# Tuning an antibody against the SPP1 head-tail adaptor

The target is the head-tail adaptor of bacteriophage SPP1.

Target sequence: MGARTNFHFQQGENFFTLYSHWGGDSKIQDLANAIAKAKPRWADEGYAARIIVSQLIGNDWDSETGYGLYADETGGEESYQYTLVNFNDNTVTVGQDTHSFQDFCNYHLGATV

Starting antibody Fv, with heavy chain (HC) and light chain (LC) each numbered sequentially: VH: QVQLVQSGAEVKKPGSSVKVSCKASGGSSSIRSISWVRQAPGQGLEWMGWINSKRGKENYAQKFQGRVIITADESSNTAYMELNSLKSEDTAVYYCAKEYPVLRPDLRITFELYFYIWGQGTMVTVSS VL: DIVLTQTPLSLPVSLGDQASISCRSSQSLLDSDGNTYLHWYLQKPGQSPKLLIYKVSNLFSGVPDRFSGSGSGTDFTLKISRVEAEDLGVYFCSQDDESEPATFGAGTKLELK

The predicted pose of the binder on its target:
């Protein structure tokens, strides 16, 4: 049992996925916080991706449970909204709606970040 | 950063064929699809066709149907465009260009034809 | 095929000027998904084209914010708020209709007076 969700990421023509076993209920807020934390590196897809993944995993970075990191677009079971972080144009898609990093963070964090 | 590097310039006689290569390198350089676009001297850009290298499926502009063959080799990350029965009006710079891959919520990957990466171009001159 | 007509074909400017380039489509580019697939490229002398703007108004990564795009239906505009030397070259619009081959405008040459 869990709150299973996948965070999809795009770098150029390539995709990877962070599966979260317990992250579903807070998925959107966690993603907004992680993207905001990566702001100094929004122009650097490698570092931005690492910062975002690190923030989503948080204190569980050395835990043997809770997360999986997968090449390509498939990960674990999905029970929440689809999300895609696209570093090519610095956008986040939730379901079918796409927003810039800045707008996504502003809307979900309640302040200019 | 992905780069597309094309083979060198060619001079060809009418009636012959040309095969231009386009190799992806750098970054996360796996090619899923590629288009070919040409530009005659002093003229605009003309889309010739594309291939989805993962599915082995190609589509050509009607003007080039029957004369163009677009192929890809995944192991070398290289695409090819072959244009047969060359005429003087085929004198142009030939570009390979990458379509933008879009991951849909149902996890299908589709392609939008705004070309965000271009090769350096290959001049093909067709003259007697 | 969808024909894209650009005006002007040549646009002489001084550095620091505003510049405005028009692209008109032979039919509406509004897709059934609500997007408009009209894009802009810059080709500098001796170089390959470079994507500037996709889907009317979205600046591609790394493109300066002095560039903007607008329009709908059949009429589209690229604007440069203050022309810099690096902006000189030929600007092409293009369209990506799912039922038609991709096509390009004939280009607008931005050059010094």
């Amino acid at each position: 049992m869990g709150a299973r969700t996948n965070f999809h990421f795009q770098q150029g023509e390539n995709f990877f996925t962070l599966y979260s076993h317990w992250g579903g209920d807070s998925k959107i807020q966690d993603l907004a916080n992680a993207i905001a934390k990566a702001k100094p590196r929004w122009a650097d897809e490698g570092y931005a991706a690492r910062i975002i993944v690190s923030q989503l995993i948080g204190n569980d970075w050395d835990s043997e449970t809770g997360y999986g990191l997968y090449a390509d677009e498939t990960g674990g079971e999905e029970s929440y909204q689809y999300t895609l972080v696209n570093f090519n144009d610095n956008t986040v898609t939730v379901g079918q709606d796409t927003h810039s990093f800045q707008d996504f963070c502003n809307y979900h964090l309640g302040a200019t970040v | 950063q992905v780069q597309l590097v094309q083979s060198g310039a060619e001079v060809k006689k009418p009636g012959s064929s040309v095969k231009v290569s386009c190799k992806a390198s750098g970054g996360s350089s796996s090619i899923r699809s590629i288009s070919w676009v040409r530009q005659a001297p002093g003229q605009g850009l003309e889309w010739m066709g594309w291939i989805n290298s993962k599915r082995g499926k190609e589509n050509y502009a009607q003007k080039f149907q029957g004369r163009v063959i677009i192929t890809a080799d995944e192991s070398s990350n290289t695409a090819y465009m072959e244009l047969n029965s060359l005429k003087s009006e085929d004198t142009a710079v030939y570009y390979c260009a990458k379509e933008y891959p879009v991951l849909r919520p149902d996890l299908r990957i589709t392609f939008e034809l705004y070309f965000y990466i271009w090769g350096q171009g290959t001049m093909v001159t067709v003259s007697s | 095929d969808i024909v894209l007509t650009q005006t002007p074909l040549s646009l002489p400017v001084s550095l620091g000027d505003q510049a405005s380039i028009s692209c008109r489509s032979s039919q509406s580019l509004l897709d059934s998904d609500g997007n408009t697939y009209l894009h802009w490229y810059l080709q500098k002398p001796g170089q390959s084209p470079k994507l500037l703007i996709y889907k009317v108004s979205n600046l591609f990564s790394g493109v300066p914010d002095r560039f903007s795009g607008s329009g709908s239906g059949t009429d589209f505009t690229l604007k440069i708020s203050r022309v810099e030397a690096e902006d000189l070259g030929v600007y092409f619009c293009s369209q990506d209709d799912e039922s038609e081959p991709a096509t390009f405008g004939a280009g607008t040459k931005l050059e010094l007076k």

Every structure and binding effect here comes from a computer model's assessment of the interface, and none is measured.

## Trial 1: HC Leu103 to Ile

HC Leu103, in CDR-H3, nestles against target His8, Phe15, Glu73, Tyr82 and Leu84, and its backbone hydrogen-bonds to Tyr82. How does its isomer isoleucine compare?

Prediction: The swap is disfavored by the calculation, so the starting design remains the incumbent, the best so far. The variant has no reliable placement on the target. Isoleucine is similarly hydrophobic but branches nearer the backbone, suggesting that shape matters here.

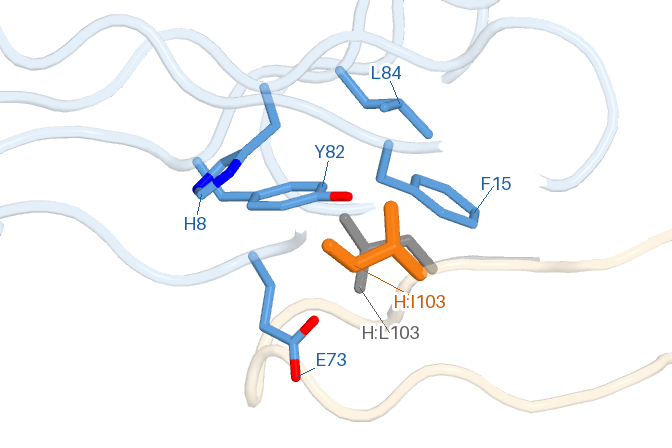
HC Leu103 to Ile, old side chain gray and new orange, with target His8, Phe15, Glu73, Tyr82 and Leu84 in blue. In every panel, a dashed line is a polar contact in that particular model; some don't hold up in repeat predictions, and the text doesn't count them.

## Trial 2: HC Ser30 to Arg

HC Ser30, in CDR-H1, grazes target Glu13 and Asn14. What does a long, positive arginine do here?

Prediction: The swap is predicted to be helpful and joins the incumbent. Arginine still only grazes those residues, but HC Ser28 now meets target Gln11, and HC Arg32 meets target Phe15. The benefit may come from the loop settling differently.

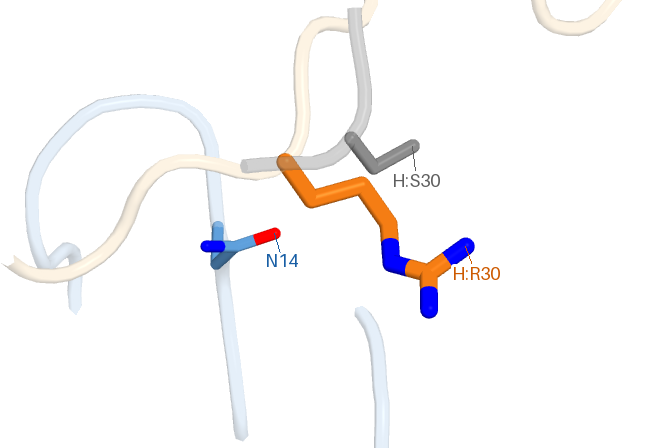
HC Ser30 to Arg beside target Asn14.

## Trial 3: HC Arg32 to Met

HC Arg32, in CDR-H1, hydrogen-bonds to the backbone of target Glu13, rests on Phe15 and forms a salt bridge with Asp72. What happens with uncharged methionine?

Prediction: The calculation strongly disfavors it, and the incumbent stays. No dependable pose emerges. Methionine's side chain cannot reproduce arginine's polar interactions, which may matter in this sequence background.

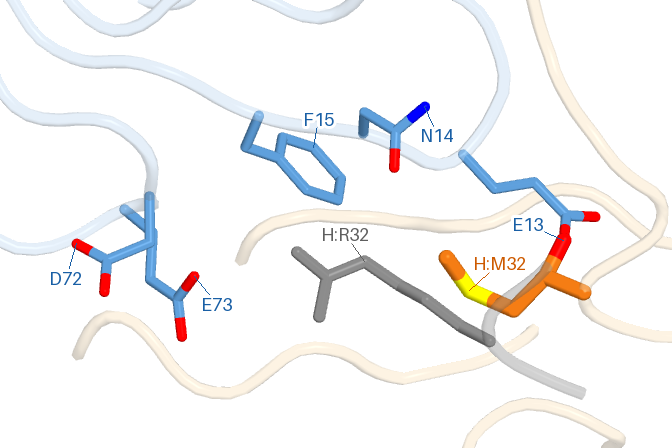
HC Arg32 to Met with target Glu13, Asn14, Phe15, Asp72 and Glu73.

## Trial 4: HC Arg32 to Met, LC Phe60 to Tyr, LC Pro101 to Gly

The same methionine swap returns with tyrosine for LC Phe60 in CDR-L2 and glycine for LC Pro101 in CDR-L3. Neither LC residue has a steady target contact. How does the trio fare?

Prediction: It is favored by the calculation, and all three swaps carry forward. HC Met32 only brushes target Glu13, HC Ser28 loses its contact with target Gln11, and the new LC residues make no steady contact. The contacts do not explain the gain, but the contrast with Trial 3 shows that a swap harmful alone can belong to a favored combination.

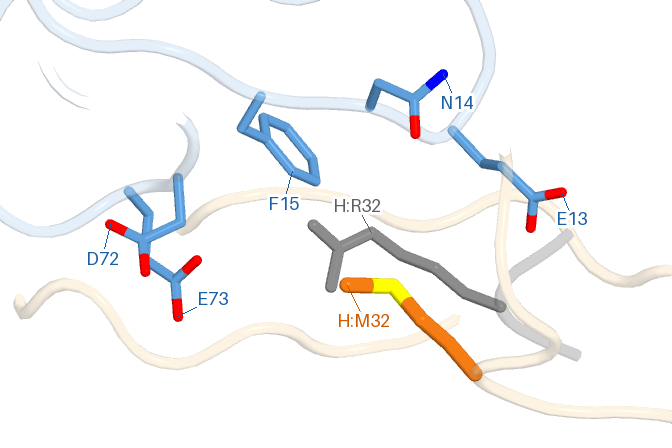
HC Arg32 to Met near target Glu13, Asn14, Phe15, Asp72 and Glu73.

## Trial 5: HC Leu103 to Gly

In the incumbent, HC Leu103 lies against target His8, Phe15, Glu73 and Tyr82, keeping its backbone hydrogen bond. What if glycine leaves only the backbone?

Prediction: The swap is predicted to be very harmful and is dropped. The model cannot place the variant confidently, probably because glycine removes the hydrophobic packing and loosens the loop.

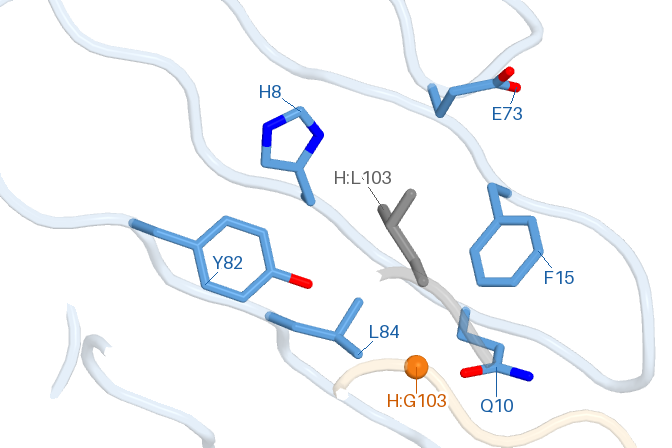
HC Leu103 to Gly, overlaid on the earlier pose, with target His8, Gln10, Phe15, Glu73, Tyr82 and Leu84.

## Trial 6: HC Leu103 to Asn, HC Arg104 to Lys, HC Pro105 to Met, LC Tyr54 to Pro

Beside the closely packed HC Leu103, HC Arg104 skims target Tyr82 and HC Pro105 rests on it. Framework LC Tyr54 lightly touches target Asp89. What follows when they become asparagine, lysine, methionine and proline, respectively?

Prediction: The set is strongly disfavored, leaving the incumbent unchanged. No trustworthy pose results. Polar asparagine in leucine's place is a plausible cause, though the four effects cannot be separated.

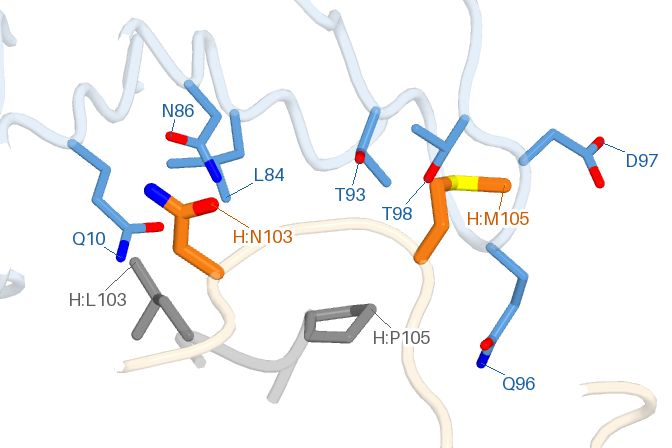
HC Leu103 to Asn and HC Pro105 to Met, overlaid on the earlier pose, with target Gln10, Leu84, Asn86, Thr93, Gln96, Asp97 and Thr98.

## Trial 7: HC Lys57 to Thr

HC Lys57, in CDR-H2, has no lasting contact with the target. What is the effect of a shorter, neutral threonine?

Prediction: The calculation favors the swap, and it is kept. Threonine makes no lasting contact either, so any explanation is indirect, perhaps involving loop shape or overall charge.

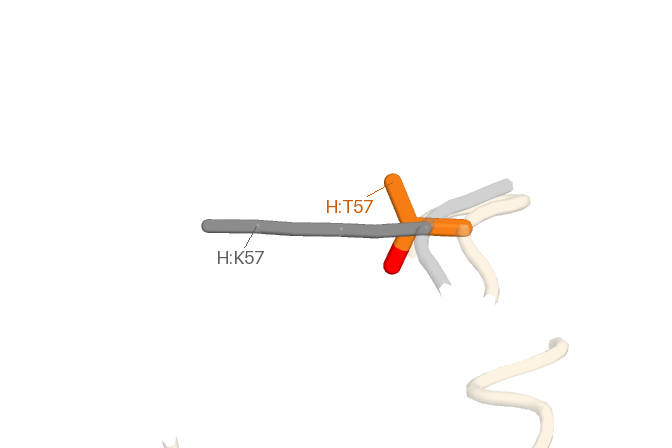
HC Lys57 to Thr, with no target residue close enough to draw.

## Trial 8: HC Ser29 to Met

HC Ser29, in CDR-H1, just reaches target Asn14. How does a longer, hydrophobic methionine fare?

Prediction: It is predicted to be harmful, so serine stays. Methionine leans on target Glu13, and HC Met32 gains a backbone hydrogen bond to that residue, but HC Tyr100 loses its hydrogen bond to target Asn88. The local gains may come at the expense of how CDR-H3 sits.

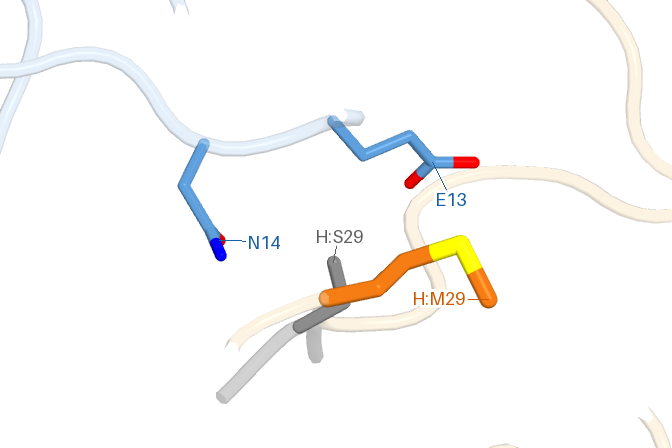
HC Ser29 to Met with target Glu13 and Asn14.

## Trial 9: HC Arg55 to Tyr, HC Glu99 to Gly, HC Tyr114 to Arg, LC Tyr60 to Phe

HC Glu99, in CDR-H3, grazes target Glu13 and becomes glycine. Three residues without steady target contacts also change: HC Arg55 in CDR-H2 to tyrosine, HC Tyr114 in CDR-H3 to arginine, and LC Tyr60 back to phenylalanine. What is the net effect?

Prediction: The combination is favored and becomes the incumbent. None of the new residues steadily contacts the target, yet HC Ser29 and HC Tyr116 now press against target Glu13, while HC Met32 loses packing with target Phe15. Removing a negative charge near target Glu13 may help, but no single swap can take the credit.

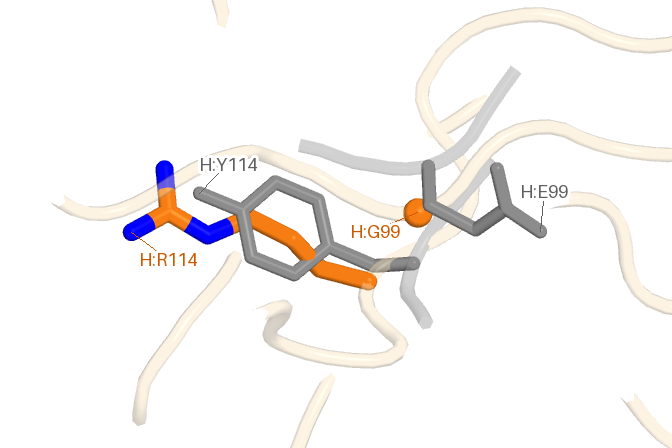
HC Glu99 to Gly and HC Tyr114 to Arg, with no target residue close enough to draw.

## Trial 10: HC Ser28 to Ala, HC Pro105 to Leu, HC Tyr116 to Trp, LC Tyr54 to Arg

HC Ser28 hydrogen-bonds to target Asn14, HC Pro105 rests on target Tyr82, HC Tyr116 in CDR-H3 packs against and hydrogen-bonds to target Glu13, and LC Tyr54 brushes target Asp89. How do alanine, leucine, tryptophan and arginine compare?

Prediction: Together they are predicted to be very harmful, and none is kept. HC Leu105 reaches target Gln96 as well as Tyr82, and LC Arg54 still brushes target Asp89. However, HC Ala28 and HC Trp116 lack their predecessors' hydrogen bonds, and HC Ser29 no longer packs against target Glu13. The lost bonds and the lost proline may each contribute.

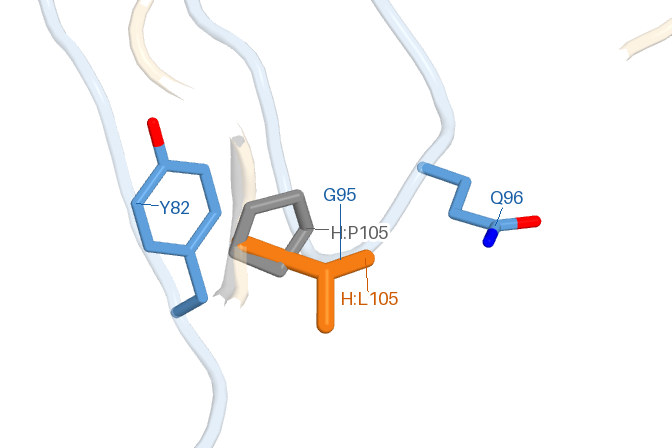
HC Pro105 to Leu with target Tyr82, Gly95 and Gln96.

## Trial 11: HC Arg104 to Asp

HC Arg104 makes a glancing contact with target Tyr82. What happens when aspartate reverses its charge?

Prediction: The calculation strongly disfavors the swap, and arginine remains. Aspartate keeps the glancing contact and LC Tyr54 gains a hydrogen bond to target Asp89, but HC Ser29 loses its packing with target Glu13. A negative charge may be unwelcome near a target site containing Glu13, Glu73 and Asp89.

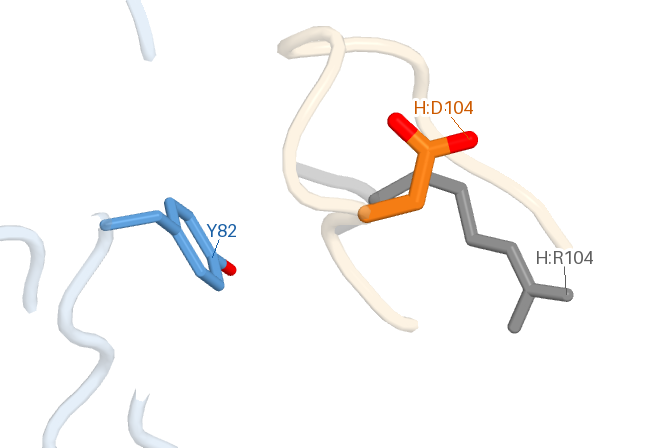
HC Arg104 to Asp beside target Tyr82.

## Trial 12: HC Pro105 to Phe

The ring of HC Pro105 sits against target Tyr82. How does the aromatic ring of phenylalanine compare?

Prediction: The swap is predicted to be very harmful and is discarded. Phenylalanine touches both target Tyr82 and Gln96, so wider contact is not enough. Proline's compact shape and backbone constraint probably matter more.

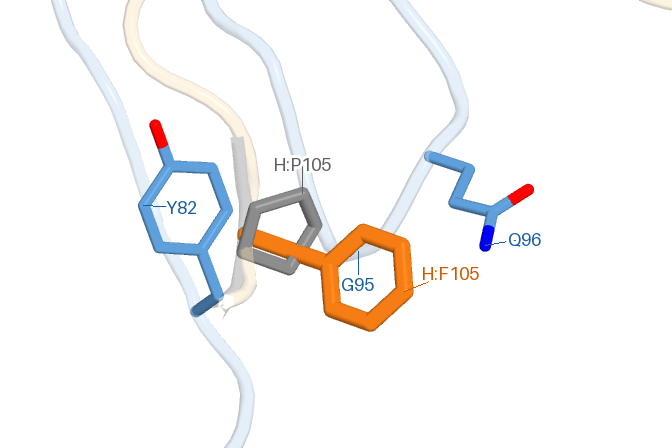
HC Pro105 to Phe with target Tyr82, Gly95 and Gln96.

## Trial 13: HC Leu103 to Phe, HC Pro105 to Phe, HC Tyr116 to Lys

HC Leu103 occupies the target patch around Phe15 and Tyr82, HC Pro105 flanks it, and HC Tyr116 hydrogen-bonds to target Glu13. What do two phenylalanines and a lysine do in their places?

Prediction: They are strongly disfavored, and the incumbent holds. The variant's placement is uncertain. HC Phe105 is already costly alone, and HC Phe103 may add crowding, while lysine's own effect is unknown.

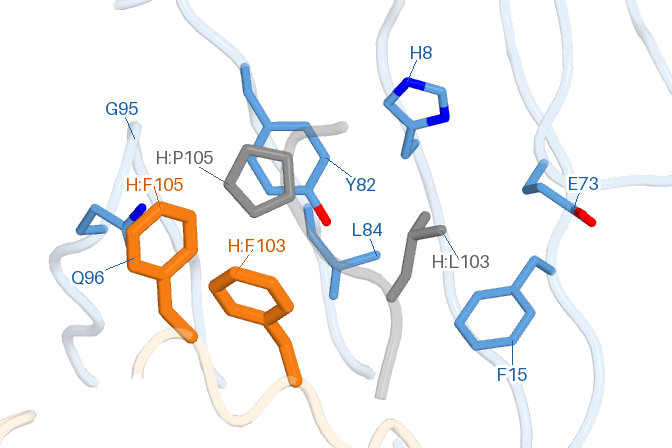
HC Leu103 to Phe and HC Pro105 to Phe, overlaid on the earlier pose, with target His8, Phe15, Glu73, Tyr82, Leu84, Gly95 and Gln96.

## Trial 14: HC Leu103 to Asp, HC Arg104 to Ser, HC Ile109 to Thr, LC Tyr54 to Phe

HC Leu103 and HC Ile109, both in CDR-H3, share target Phe15 and Glu73. HC Arg104 skims target Tyr82, and LC Tyr54 skims target Asp89. What if the first pair become aspartate and threonine, and the second serine and phenylalanine?

Prediction: The set is predicted to be very harmful and is not adopted. No convincing pose appears. Likely contributors are lost hydrophobic packing and a more negative loop near target Glu73.

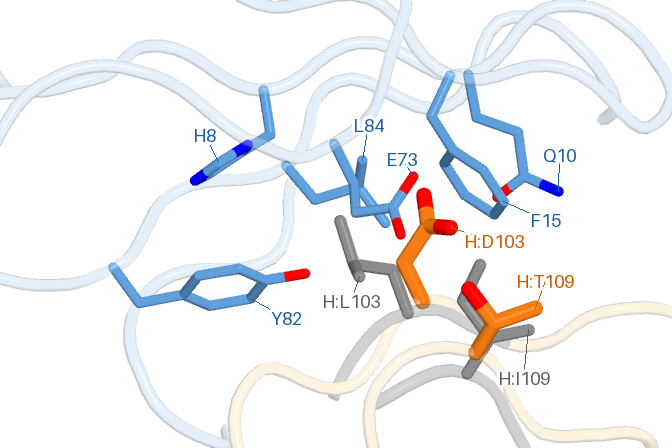
HC Leu103 to Asp and HC Ile109 to Thr, overlaid on the earlier pose, with target His8, Gln10, Phe15, Glu73, Tyr82 and Leu84.

## Trial 15: HC Pro105 to Arg, HC Leu107 to Val, HC Tyr116 to Phe

Within CDR-H3, HC Pro105 meets target Tyr82, HC Leu107 lies on target His8, and HC Tyr116 hydrogen-bonds to target Glu13. How do arginine, valine and phenylalanine fare?

Prediction: The calculation strongly disfavors them, and the incumbent stands. The model settles on no reliable pose. Losing proline's constraint, leucine's reach or tyrosine's hydroxyl could each play a part.

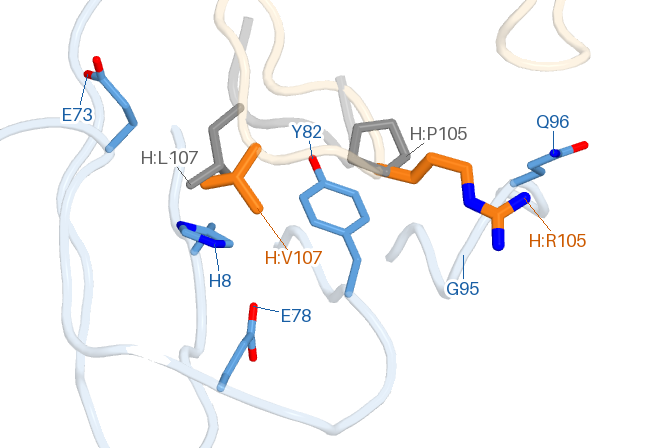
HC Leu107 to Val and HC Pro105 to Arg with target His8, Glu73, Glu78, Tyr82, Gly95 and Gln96.

## Trial 16: HC Pro105 to His

HC Pro105 still rests on target Tyr82. What about histidine, with its polar ring?

Prediction: The swap is disfavored, though less severely than phenylalanine, and proline stays. Histidine also contacts target Tyr82 and Gln96, again suggesting that extra reach cannot replace proline's geometry.

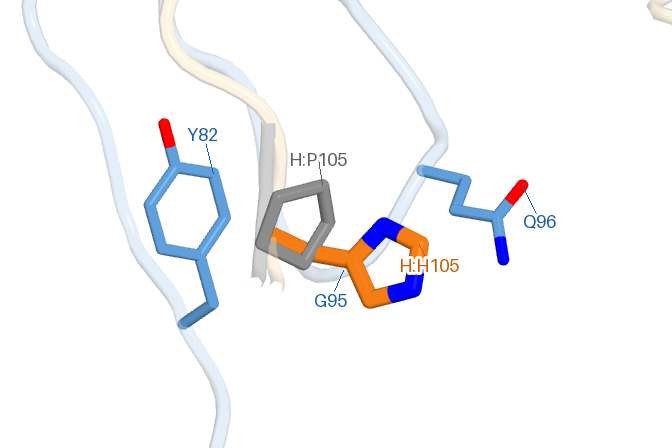
HC Pro105 to His with target Tyr82, Gly95 and Gln96.

## The resulting design

The overall best is the incumbent from Trial 9. It carries HC Ser30 to Arg, Arg32 to Met, Arg55 to Tyr, Lys57 to Thr, Glu99 to Gly and Tyr114 to Arg, plus LC Pro101 to Gly. The calculation strongly favors it over the start, with moderate confidence in its interface.

Final sequence: VH: QVQLVQSGAEVKKPGSSVKVSCKASGGSSRIMSISWVRQAPGQGLEWMGWINSKYGTENYAQKFQGRVIITADESSNTAYMELNSLKSEDTAVYYCAKGYPVLRPDLRITFELRFYIWGQGTMVTVSS VL: DIVLTQTPLSLPVSLGDQASISCRSSQSLLDSDGNTYLHWYLQKPGQSPKLLIYKVSNLFSGVPDRFSGSGSGTDFTLKISRVEAEDLGVYFCSQDDESEGATFGAGTKLELK

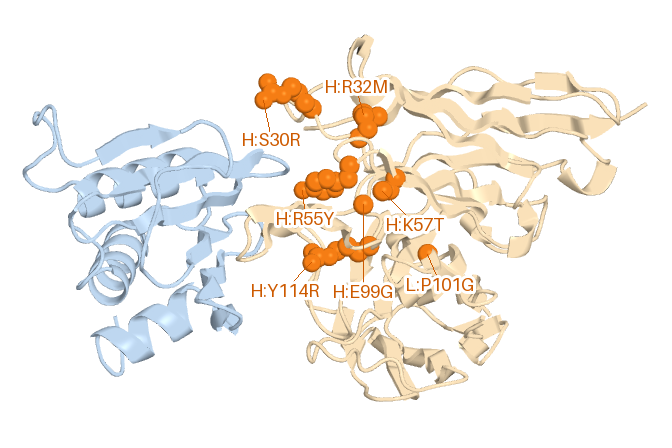
The final complex, target pale blue and binder pale orange, with side chains that differ from the start as orange spheres.

## What this target wants

The predictions favor an interface carried by CDR-H3. HC Leu103 fits against target His8, Phe15, Glu73, Tyr82 and Leu84, supported by hydrophobic HC Leu107 and HC Ile109 and by compact HC Pro105.

Polar contacts complete the modelled interface. Target Glu13 takes a salt bridge from HC Lys98 and a hydrogen bond from HC Tyr116, while target Glu73 pairs with HC Lys54. HC Tyr100 hydrogen-bonds to target Gln10, Asn86 and Asn88, the HC Pro101 backbone to target Gln10, and HC Ser28 to target Asn14.

The predictions argue against reshaping or removing the HC Leu103 side chain, putting larger rings in place of HC Pro105, making HC Arg104 acidic, or lengthening HC Ser29 to methionine. They favor preserving the core and varying the positions around it, where the gains appear indirect and can depend on the accompanying swaps.